# Antibody mutations against a carrot H15 domain-containing protein

Target, the H15 domain-containing protein of Daucus carota subsp. sativus: MVLMMNAQPSNYKEPSRPSYEEMICQAISSLNNKNGSSSTAIAKFIQKHYGRLPNNSRKKLLGRLKKLVASNKLVRVKNSFKLPP

Starting antibody Fv, with heavy (HC) and light (LC) chains each numbered sequentially: VH: QVQLQQSGPRLVRPSQTLSLTCAISGDSISSNDDAFSWIRQSPSRGLEWLGRTFPLSPEDNEYAVSVKSRITVNPDTSRNQFTLQLNSVTPEDTALYYCARTTYYGGGGILRYWGQGTLVTVSS VL: QSALTQPASVSGSPGQSITISCTGTSSDIGRYNFVTWYQQHPDKAPKVLLYVVSRRPSGVSSRFSGSKSGNTASLTISGLQAEDQADYHCSSRASDASWVFGGGTKLTVL

The predicted pose of the binder on its target:
Amino acid sequence: MVLMMNAQPSNYKEPSRPSYEEMICQAISSLNNKNGSSSTAIAKFIQKHYGRLPNNSRKKLLGRLKKLVASNKLVRVKNSFKLPP
Amino acid sequence: QVQLQQSGPRLVRPSQTLSLTCAISGDSISSNDDAFSWIRQSPSRGLEWLGRTFPLSPEDNEYAVSVKSRITVNPDTSRNQFTLQLNSVTPEDTALYYCARTTYYGGGGILRYWGQGTLVTVSS
Amino acid sequence: QSALTQPASVSGSPGQSITISCTGTSSDIGRYNFVTWYQQHPDKAPKVLLYVVSRRPSGVSSRFSGSKSGNTASLTISGLQAEDQADYHCSSRASDASWVFGGGTKLTVL
Repeated sequence: MVLMMNAQPSNYKEPSRPSYEEMICQAISSLNNKNGSSSTAIAKFIQKHYGRLPNNSRKKLLGRLKKLVASNKLVRVKNSFKLPP
Repeated sequence: QVQLQQSGPRLVRPSQTLSLTCAISGDSISSNDDAFSWIRQSPSRGLEWLGRTFPLSPEDNEYAVSVKSRITVNPDTSRNQFTLQLNSVTPEDTALYYCARTTYYGGGGILRYWGQGTLVTVSS
Repeated sequence: QSALTQPASVSGSPGQSITISCTGTSSDIGRYNFVTWYQQHPDKAPKVLLYVVSRRPSGVSSRFSGSKSGNTASLTISGLQAEDQADYHCSSRASDASWVFGGGTKLTVL
């Protein structure tokens, strides 16, 4: 038996970028703003910590934020977003 | 499979520029938004991240505060490689230098694929 | 001085569990969940063991687990085996957008 604990698989598949939901939640948590995080702050966090995103990524982010608020996965306060309590 | 192969001098004199090259095989350095980093390791300091390049957005390159006045990391997409230049070296720059590919899955970046290492001695 | 504090050495016997700590600040481990653990055997490059505090890449044994509380991240190795004898390094994103490393921990399996 070959011990594979620290080996890199020879055909290891490059994983996909995380979902917008995952990136948004991590951004809000890490930014830790008492008044929530603006869409601009969330976008800058994602660009900085998850790498460059394709064109139209800002429009997709805004759409995703709206859907997450509508599904009660985020709370909107004025123009900022927070995780639910 | 992705492999990183390092090349460059193993002895550099003080005040000169240390230049190392890292060639990538098994994938293009411009095929996604991964970054490419240089790290060094010494007994007294352990692992130390030096800087990274984003080949698709070089304006987002980042360098460690400790070296940012002396360091440049440049991609060369036509040769599928990237380089380290560290100016004005002193004996404190003696270390085992690694190149690495940063994978952003899960966030924050991880040094997923590493080169074989190049021991660089800075000495008269 | 490394930015993250790890014990210089840890030891354990085969079959035991051990924990390696990695303590930072509110500007790194306390701010982000971007903690990575690397395992390094002698004369080898480091290899990713855990990322985002506790996630395991394909091929890493479930004997390795991670957690974080406040400014401290922890790596736990259960069921120690001889091949676990290695150096272990933690790293984290920092608020200045860099990665910072711990000083490394030498694990000896007795």

Every structure and outcome described here comes from computational prediction rather than measurement.

## The third loops of HC and LC

Q: What does aspartate in place of HC Arg112 do?

A: It is predicted to stabilize the complex, and the variant becomes the current lead. Like arginine, aspartate lies against target Tyr12 and hydrogen bonds to it, while the bond to target Gln8 now uses the binder's backbone. The new negative charge sits near target Glu14, normally a liability, but the pose shifts and HC Arg101 forms a salt bridge with that glutamate. The benefit may come from this wider rearrangement.

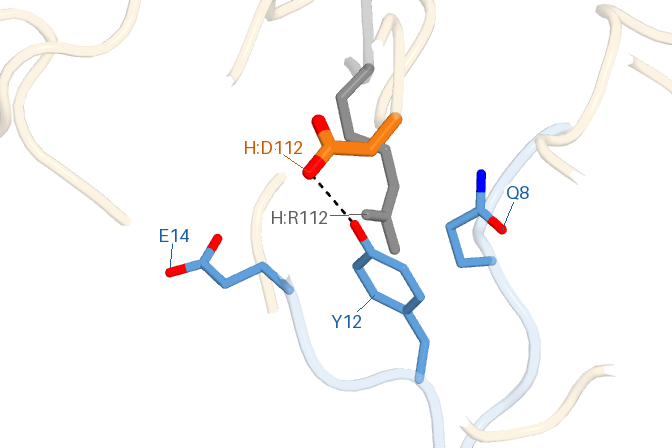
Aspartate (orange) in place of HC Arg112 (gray), with target Gln8, Tyr12 and Glu14 (blue). Each close-up shows one of several predicted models, with close polar atoms joined by dashes; the description keeps to bonds found in a majority of the models.

Q: How does serine fare in place of HC Asp112?

A: Serine is predicted to destabilize the complex, so aspartate stays. The variant has no reliable modelled pose. Its shorter side chain may be less able to reach target Tyr12.

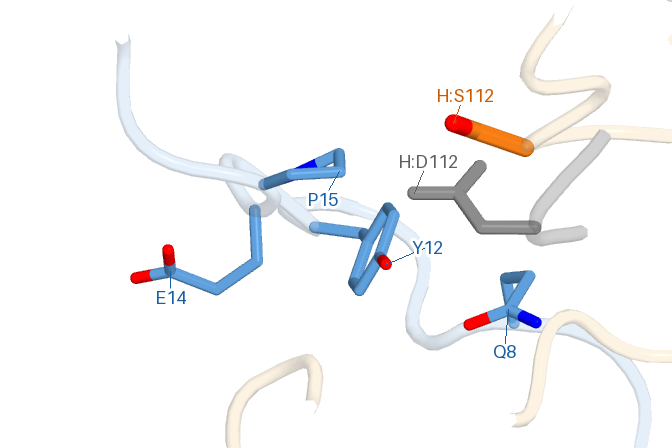
Serine in place of HC Asp112, with target Gln8, Tyr12, Glu14 and Pro15.

Q: What about alanine in place of LC Arg93?

A: This mutation is predicted to stabilize the complex and is carried forward. Arginine rests against target His49 and hydrogen bonds to it, but also brings a positive charge close to target Lys48. Alanine only grazes the histidine. Relief from charge repulsion plausibly outweighs the lost bond.

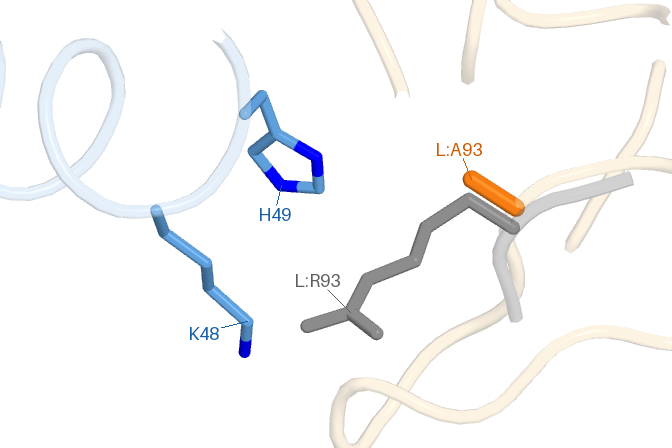
Alanine in place of LC Arg93, with target Lys48 and His49.

Q: What happens with asparagine in place of HC Tyr105?

A: The complex is predicted to be destabilized, and tyrosine is kept. Its ring lies against target Arg17, whereas asparagine meets target Ser16 instead. The backbone hydrogen bond from HC Asp112 to target Gln8 also disappears. A small amide is probably a poorer partner for arginine than a broad aromatic face.

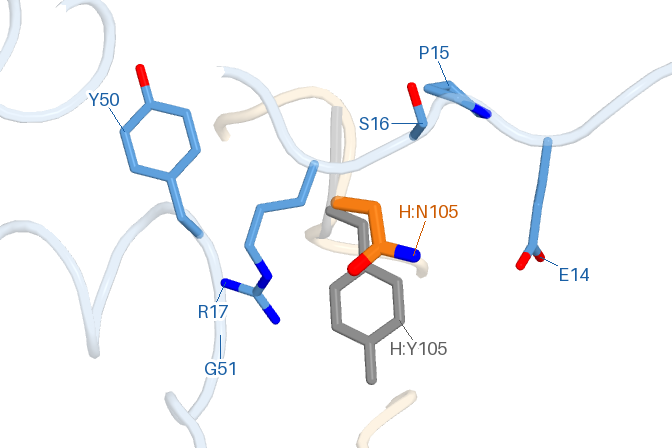
Asparagine in place of HC Tyr105, with target Pro15, Ser16 and Arg17.

Q: What is the effect of leucine in place of HC Tyr104?

A: Predicted stability is about the same, and the current lead stands. Tyrosine contacts target His49 and Tyr50, while leucine contacts target Tyr50 and Gly51. Elsewhere, HC Glu62 gains a salt bridge to target Lys48. Hydrophobic bulk without a ring seems adequate here.

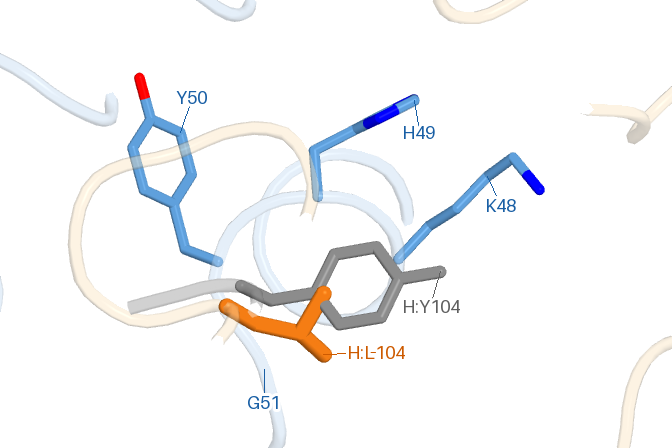
Leucine in place of HC Tyr104, with target Lys48, His49, Tyr50 and Gly51.

Q: And leucine in place of HC Tyr105?

A: Here leucine is predicted to destabilize the complex and is set aside. It keeps tyrosine's contact with target Arg17 and adds target Ser16, so contact alone does not explain the result. An aromatic ring may offer arginine an attraction that leucine cannot.

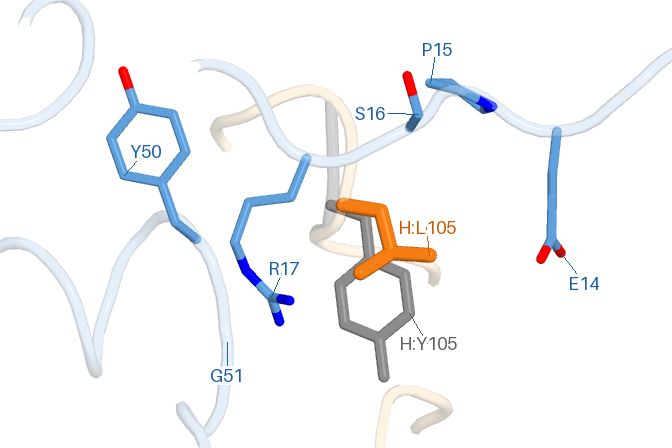
Leucine in place of HC Tyr105, with target Pro15, Ser16 and Arg17.

Q: What does valine in place of HC Tyr105 do?

A: It is predicted to destabilize the complex greatly, so tyrosine again remains. No dependable pose emerges. Short and branched near the backbone, valine may both fall short of target Arg17 and disturb the loop's shape.

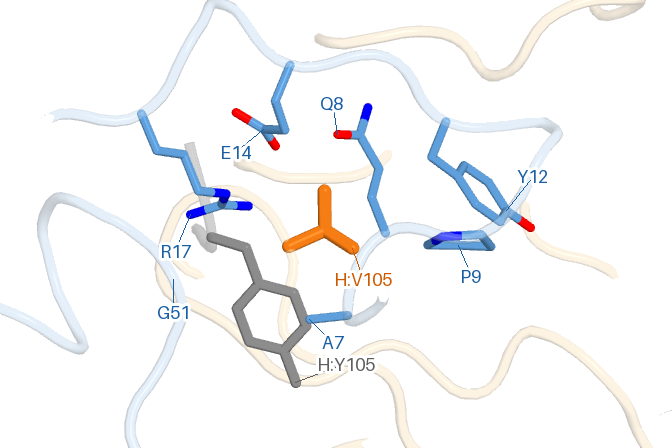
Valine in place of HC Tyr105, with target Tyr12, Glu14 and Arg17.

Q: How does asparagine fare in place of HC Gly106?

A: A large destabilization is predicted, and the mutation is dropped. Glycine lightly brushes target Pro15, Ser16 and Tyr50, while the variant cannot be placed with confidence. The loop may need glycine's small size or its unusual backbone freedom.

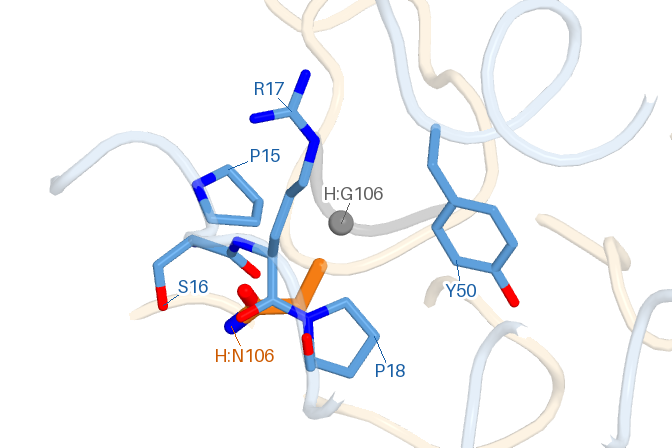
Asparagine in place of HC Gly106, overlaid on the earlier design's pose, with target Pro15, Ser16 and Tyr50.

Q: What about methionine in place of HC Gly107?

A: Methionine is predicted to destabilize the complex severely, leaving the current lead unchanged. Glycine makes only glancing contact with target His49 and Tyr50, and the variant's pose is uncertain. There may be no room for a long side chain beside those rings.

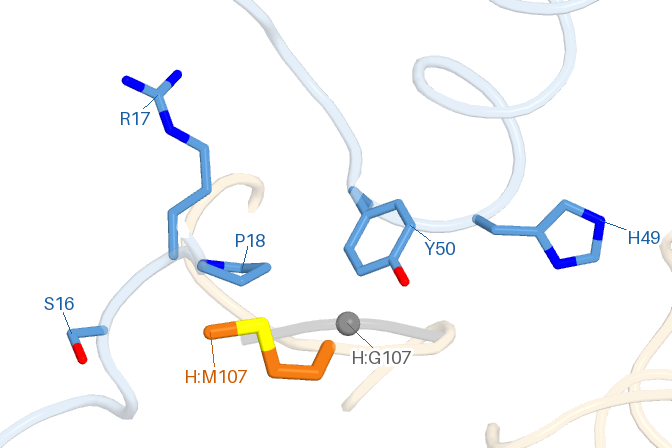
Methionine in place of HC Gly107, with target Pro18, His49 and Tyr50.

## The first LC loop and the third HC loop

Q: What happens with tyrosine in place of LC Arg31?

A: The mutation is predicted to destabilize the complex strongly and is not kept. Arginine lies against Ser30 in a target helix, with hydrogen bonds involving the backbone of each residue. Tyrosine yields no trustworthy pose, perhaps because a rigid ring cannot follow arginine's flexible path.

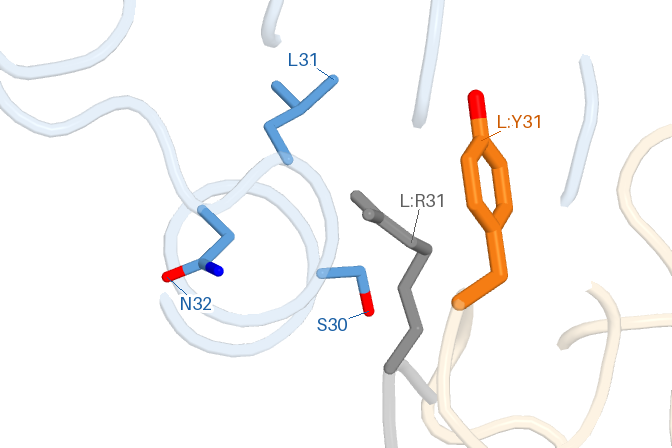
Tyrosine in place of LC Arg31, with target Ser30, Leu31 and Asn32.

Q: What is the effect of histidine in place of HC Thr103?

A: Histidine is predicted to stabilize the complex and joins the current lead. Threonine scarcely reaches target Pro15. Histidine settles against target Glu14 and Pro15 and hydrogen bonds to the proline's backbone. HC Tyr105 also gains contact with target Ser16, although HC Asp112 loses its backbone bond to target Gln8. A larger, polar ring seems to suit this target loop by supplying both surface and a hydrogen bond donor.

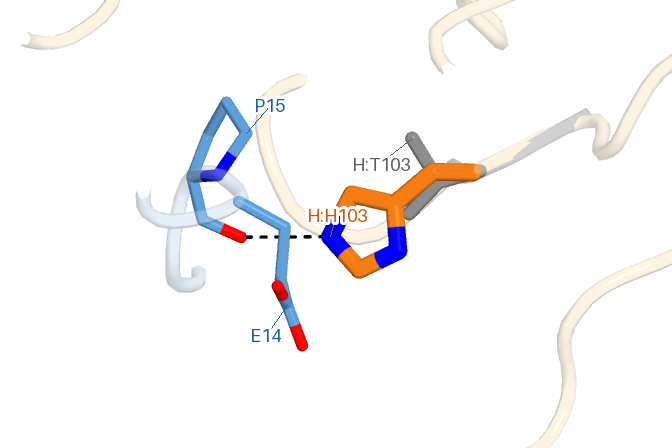
Histidine in place of HC Thr103, with target Glu14 and Pro15.

Q: With HC His103 present, how does tyrosine fare in place of LC Arg31?

A: It is again predicted to destabilize the complex, though less sharply than in the earlier trial, and arginine stays. Tyrosine loses the bonds to target Ser30 and finds no lasting partner. New contacts elsewhere, including a hydrogen bond from HC Asp33 to the backbone of target Arg52, apparently do not compensate.

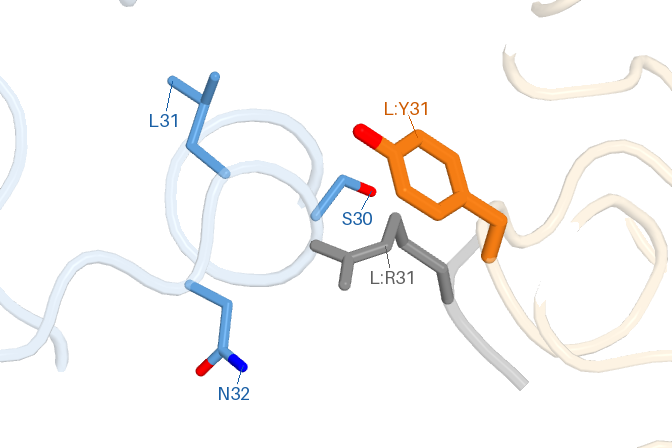
Tyrosine in place of LC Arg31, with target Ser30, Leu31 and Asn32.

Q: What does threonine in place of HC Gly108 do?

A: The complex is predicted to be greatly destabilized, so glycine is retained. Glycine forms a backbone-to-backbone hydrogen bond with target His49, and the variant has no well-defined pose. A branched side chain could obstruct the close approach that such a bond requires.

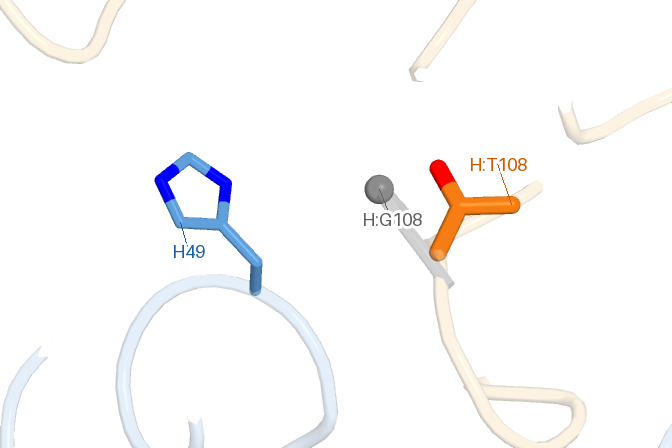
Threonine in place of HC Gly108, overlaid on the earlier design's pose, with target His49.

Q: What about serine in place of LC Asn33?

A: Little change in stability is predicted, and the current lead keeps asparagine. Asparagine rests against target Gln26, whereas serine hydrogen bonds to it. Either small polar residue appears to suit this glutamine.

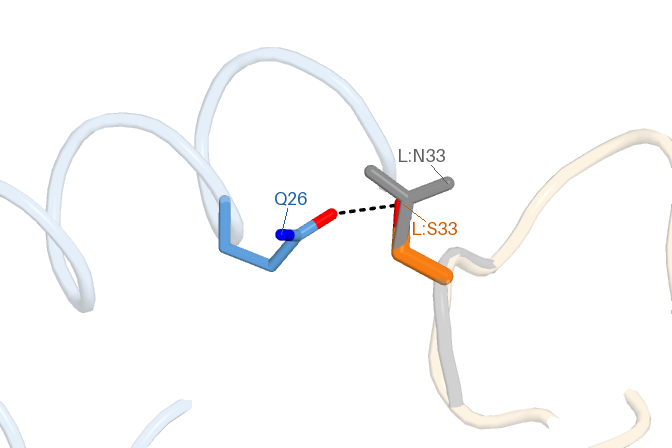
Serine in place of LC Asn33, with target Gln26.

Q: What happens with valine in place of LC Phe34?

A: Valine is predicted to destabilize the complex severely and is discarded. Phenylalanine spans target Gln26, Phe45, His49 and Tyr50, a largely aromatic patch on the helices. The variant cannot be positioned reliably, and valine is probably too small to cover that surface.

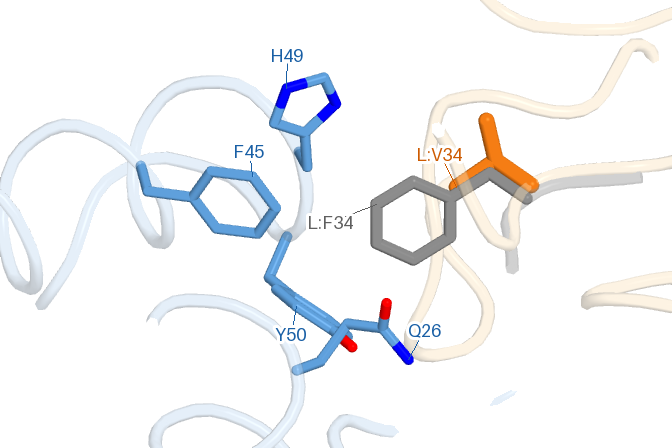
Valine in place of LC Phe34, overlaid on the earlier design's pose, with target Gln26, Phe45, His49 and Tyr50.

Q: How does histidine fare in place of HC Tyr113?

A: The mutation is predicted to be roughly neutral and is not adopted. Tyrosine touches target Asn6 and Tyr12. Histidine hydrogen bonds to the former and still lies against the latter, suggesting that either ring can serve.

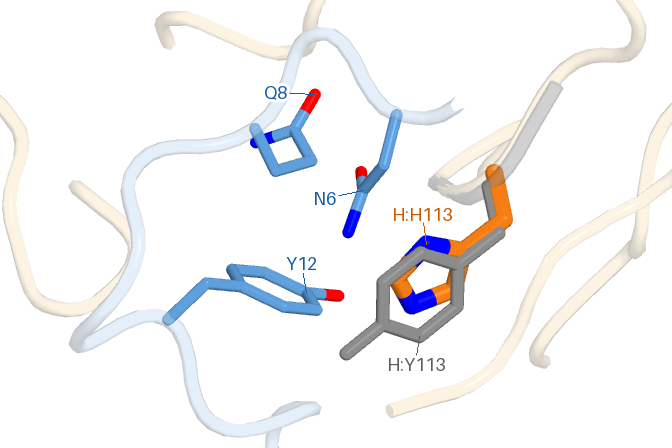
Histidine in place of HC Tyr113, with target Asn6, Gln8 and Tyr12.

Q: What is the effect of glutamate in place of LC Arg31?

A: Strong destabilization of the complex is predicted, so arginine remains. The bonds to target Ser30 vanish, glutamate makes no consistent target contact, and the pose shifts. The negative charge may be responsible, but the contacts identify no repelling partner.

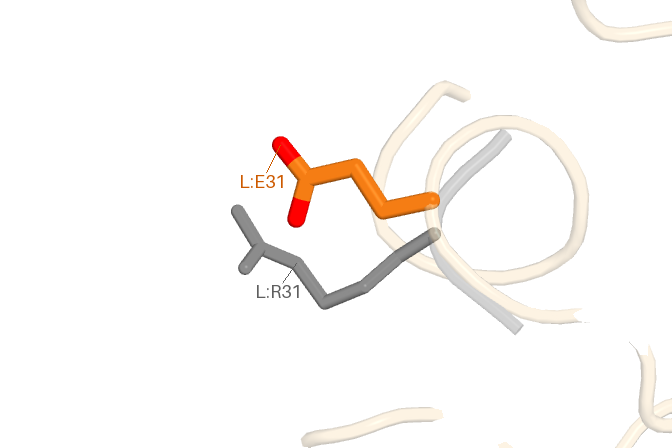
Glutamate in place of LC Arg31, with the earlier binder overlaid on the new pose and no target residue near enough to draw.

Q: What does methionine in place of LC Arg31 do?

A: It is predicted to leave stability about unchanged, and the current lead stands. Methionine gives up arginine's other contacts with target Ser30 but preserves the hydrogen bond from the binder's backbone, which tyrosine and glutamate do not maintain. That bond may matter more than a positive charge.

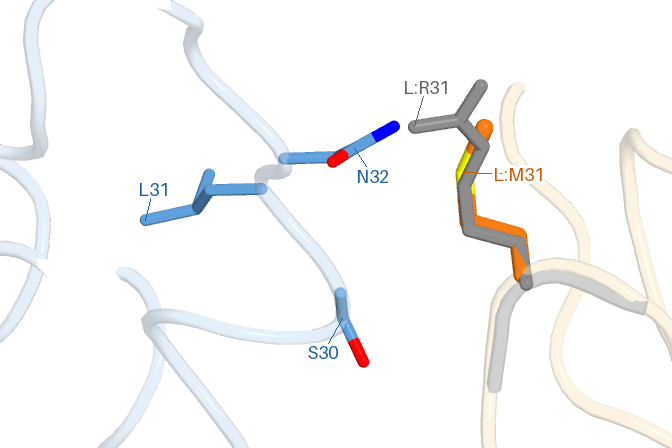
Methionine in place of LC Arg31, with target Ser30, Leu31 and Asn32.

## The whole interface

The best design overall carries aspartate in place of HC Arg112, alanine in place of LC Arg93 and histidine in place of HC Thr103. Together they are predicted to stabilize the complex greatly relative to the start, and the interface is modelled with confidence.

Its sequence: VH: QVQLQQSGPRLVRPSQTLSLTCAISGDSISSNDDAFSWIRQSPSRGLEWLGRTFPLSPEDNEYAVSVKSRITVNPDTSRNQFTLQLNSVTPEDTALYYCARTHYYGGGGILDYWGQGTLVTVSS VL: QSALTQPASVSGSPGQSITISCTGTSSDIGRYNFVTWYQQHPDKAPKVLLYVVSRRPSGVSSRFSGSKSGNTASLTISGLQAEDQADYHCSSAASDASWVFGGGTKLTVL

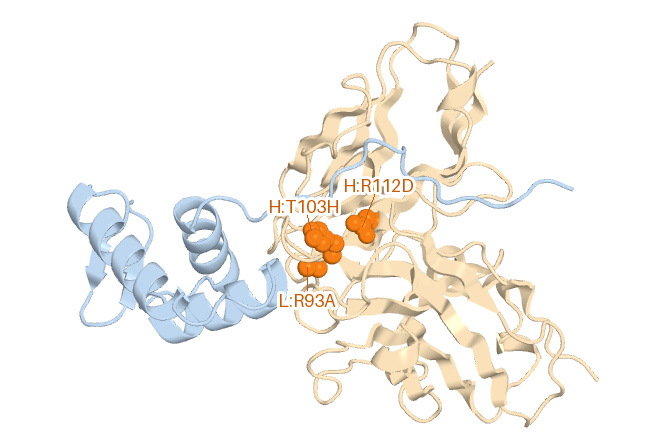
The whole final complex, with the target pale blue, the binder pale orange and the side chains that differ from the start as orange spheres.

Against the target's helices, the predictions favor a large aromatic residue at LC 34 and a long, flexible, non-acidic residue at LC 31 that preserves the backbone bond to target Ser30. Near target Lys48, they prefer small, neutral alanine to arginine at LC 93.

Along the target's loop from Tyr12 to Arg17, they favor aspartate at HC 112, histidine at HC 103 and tyrosine at HC 105, with HC Arg101 pairing with target Glu14. There is more latitude at HC 104, HC 113 and LC 33, which tolerate leucine, histidine and serine, respectively.

The predictions argue against adding side chains to the glycines at HC 106 to 108, removing the rings at HC 105 or LC 34, and putting tyrosine or glutamate at LC 31.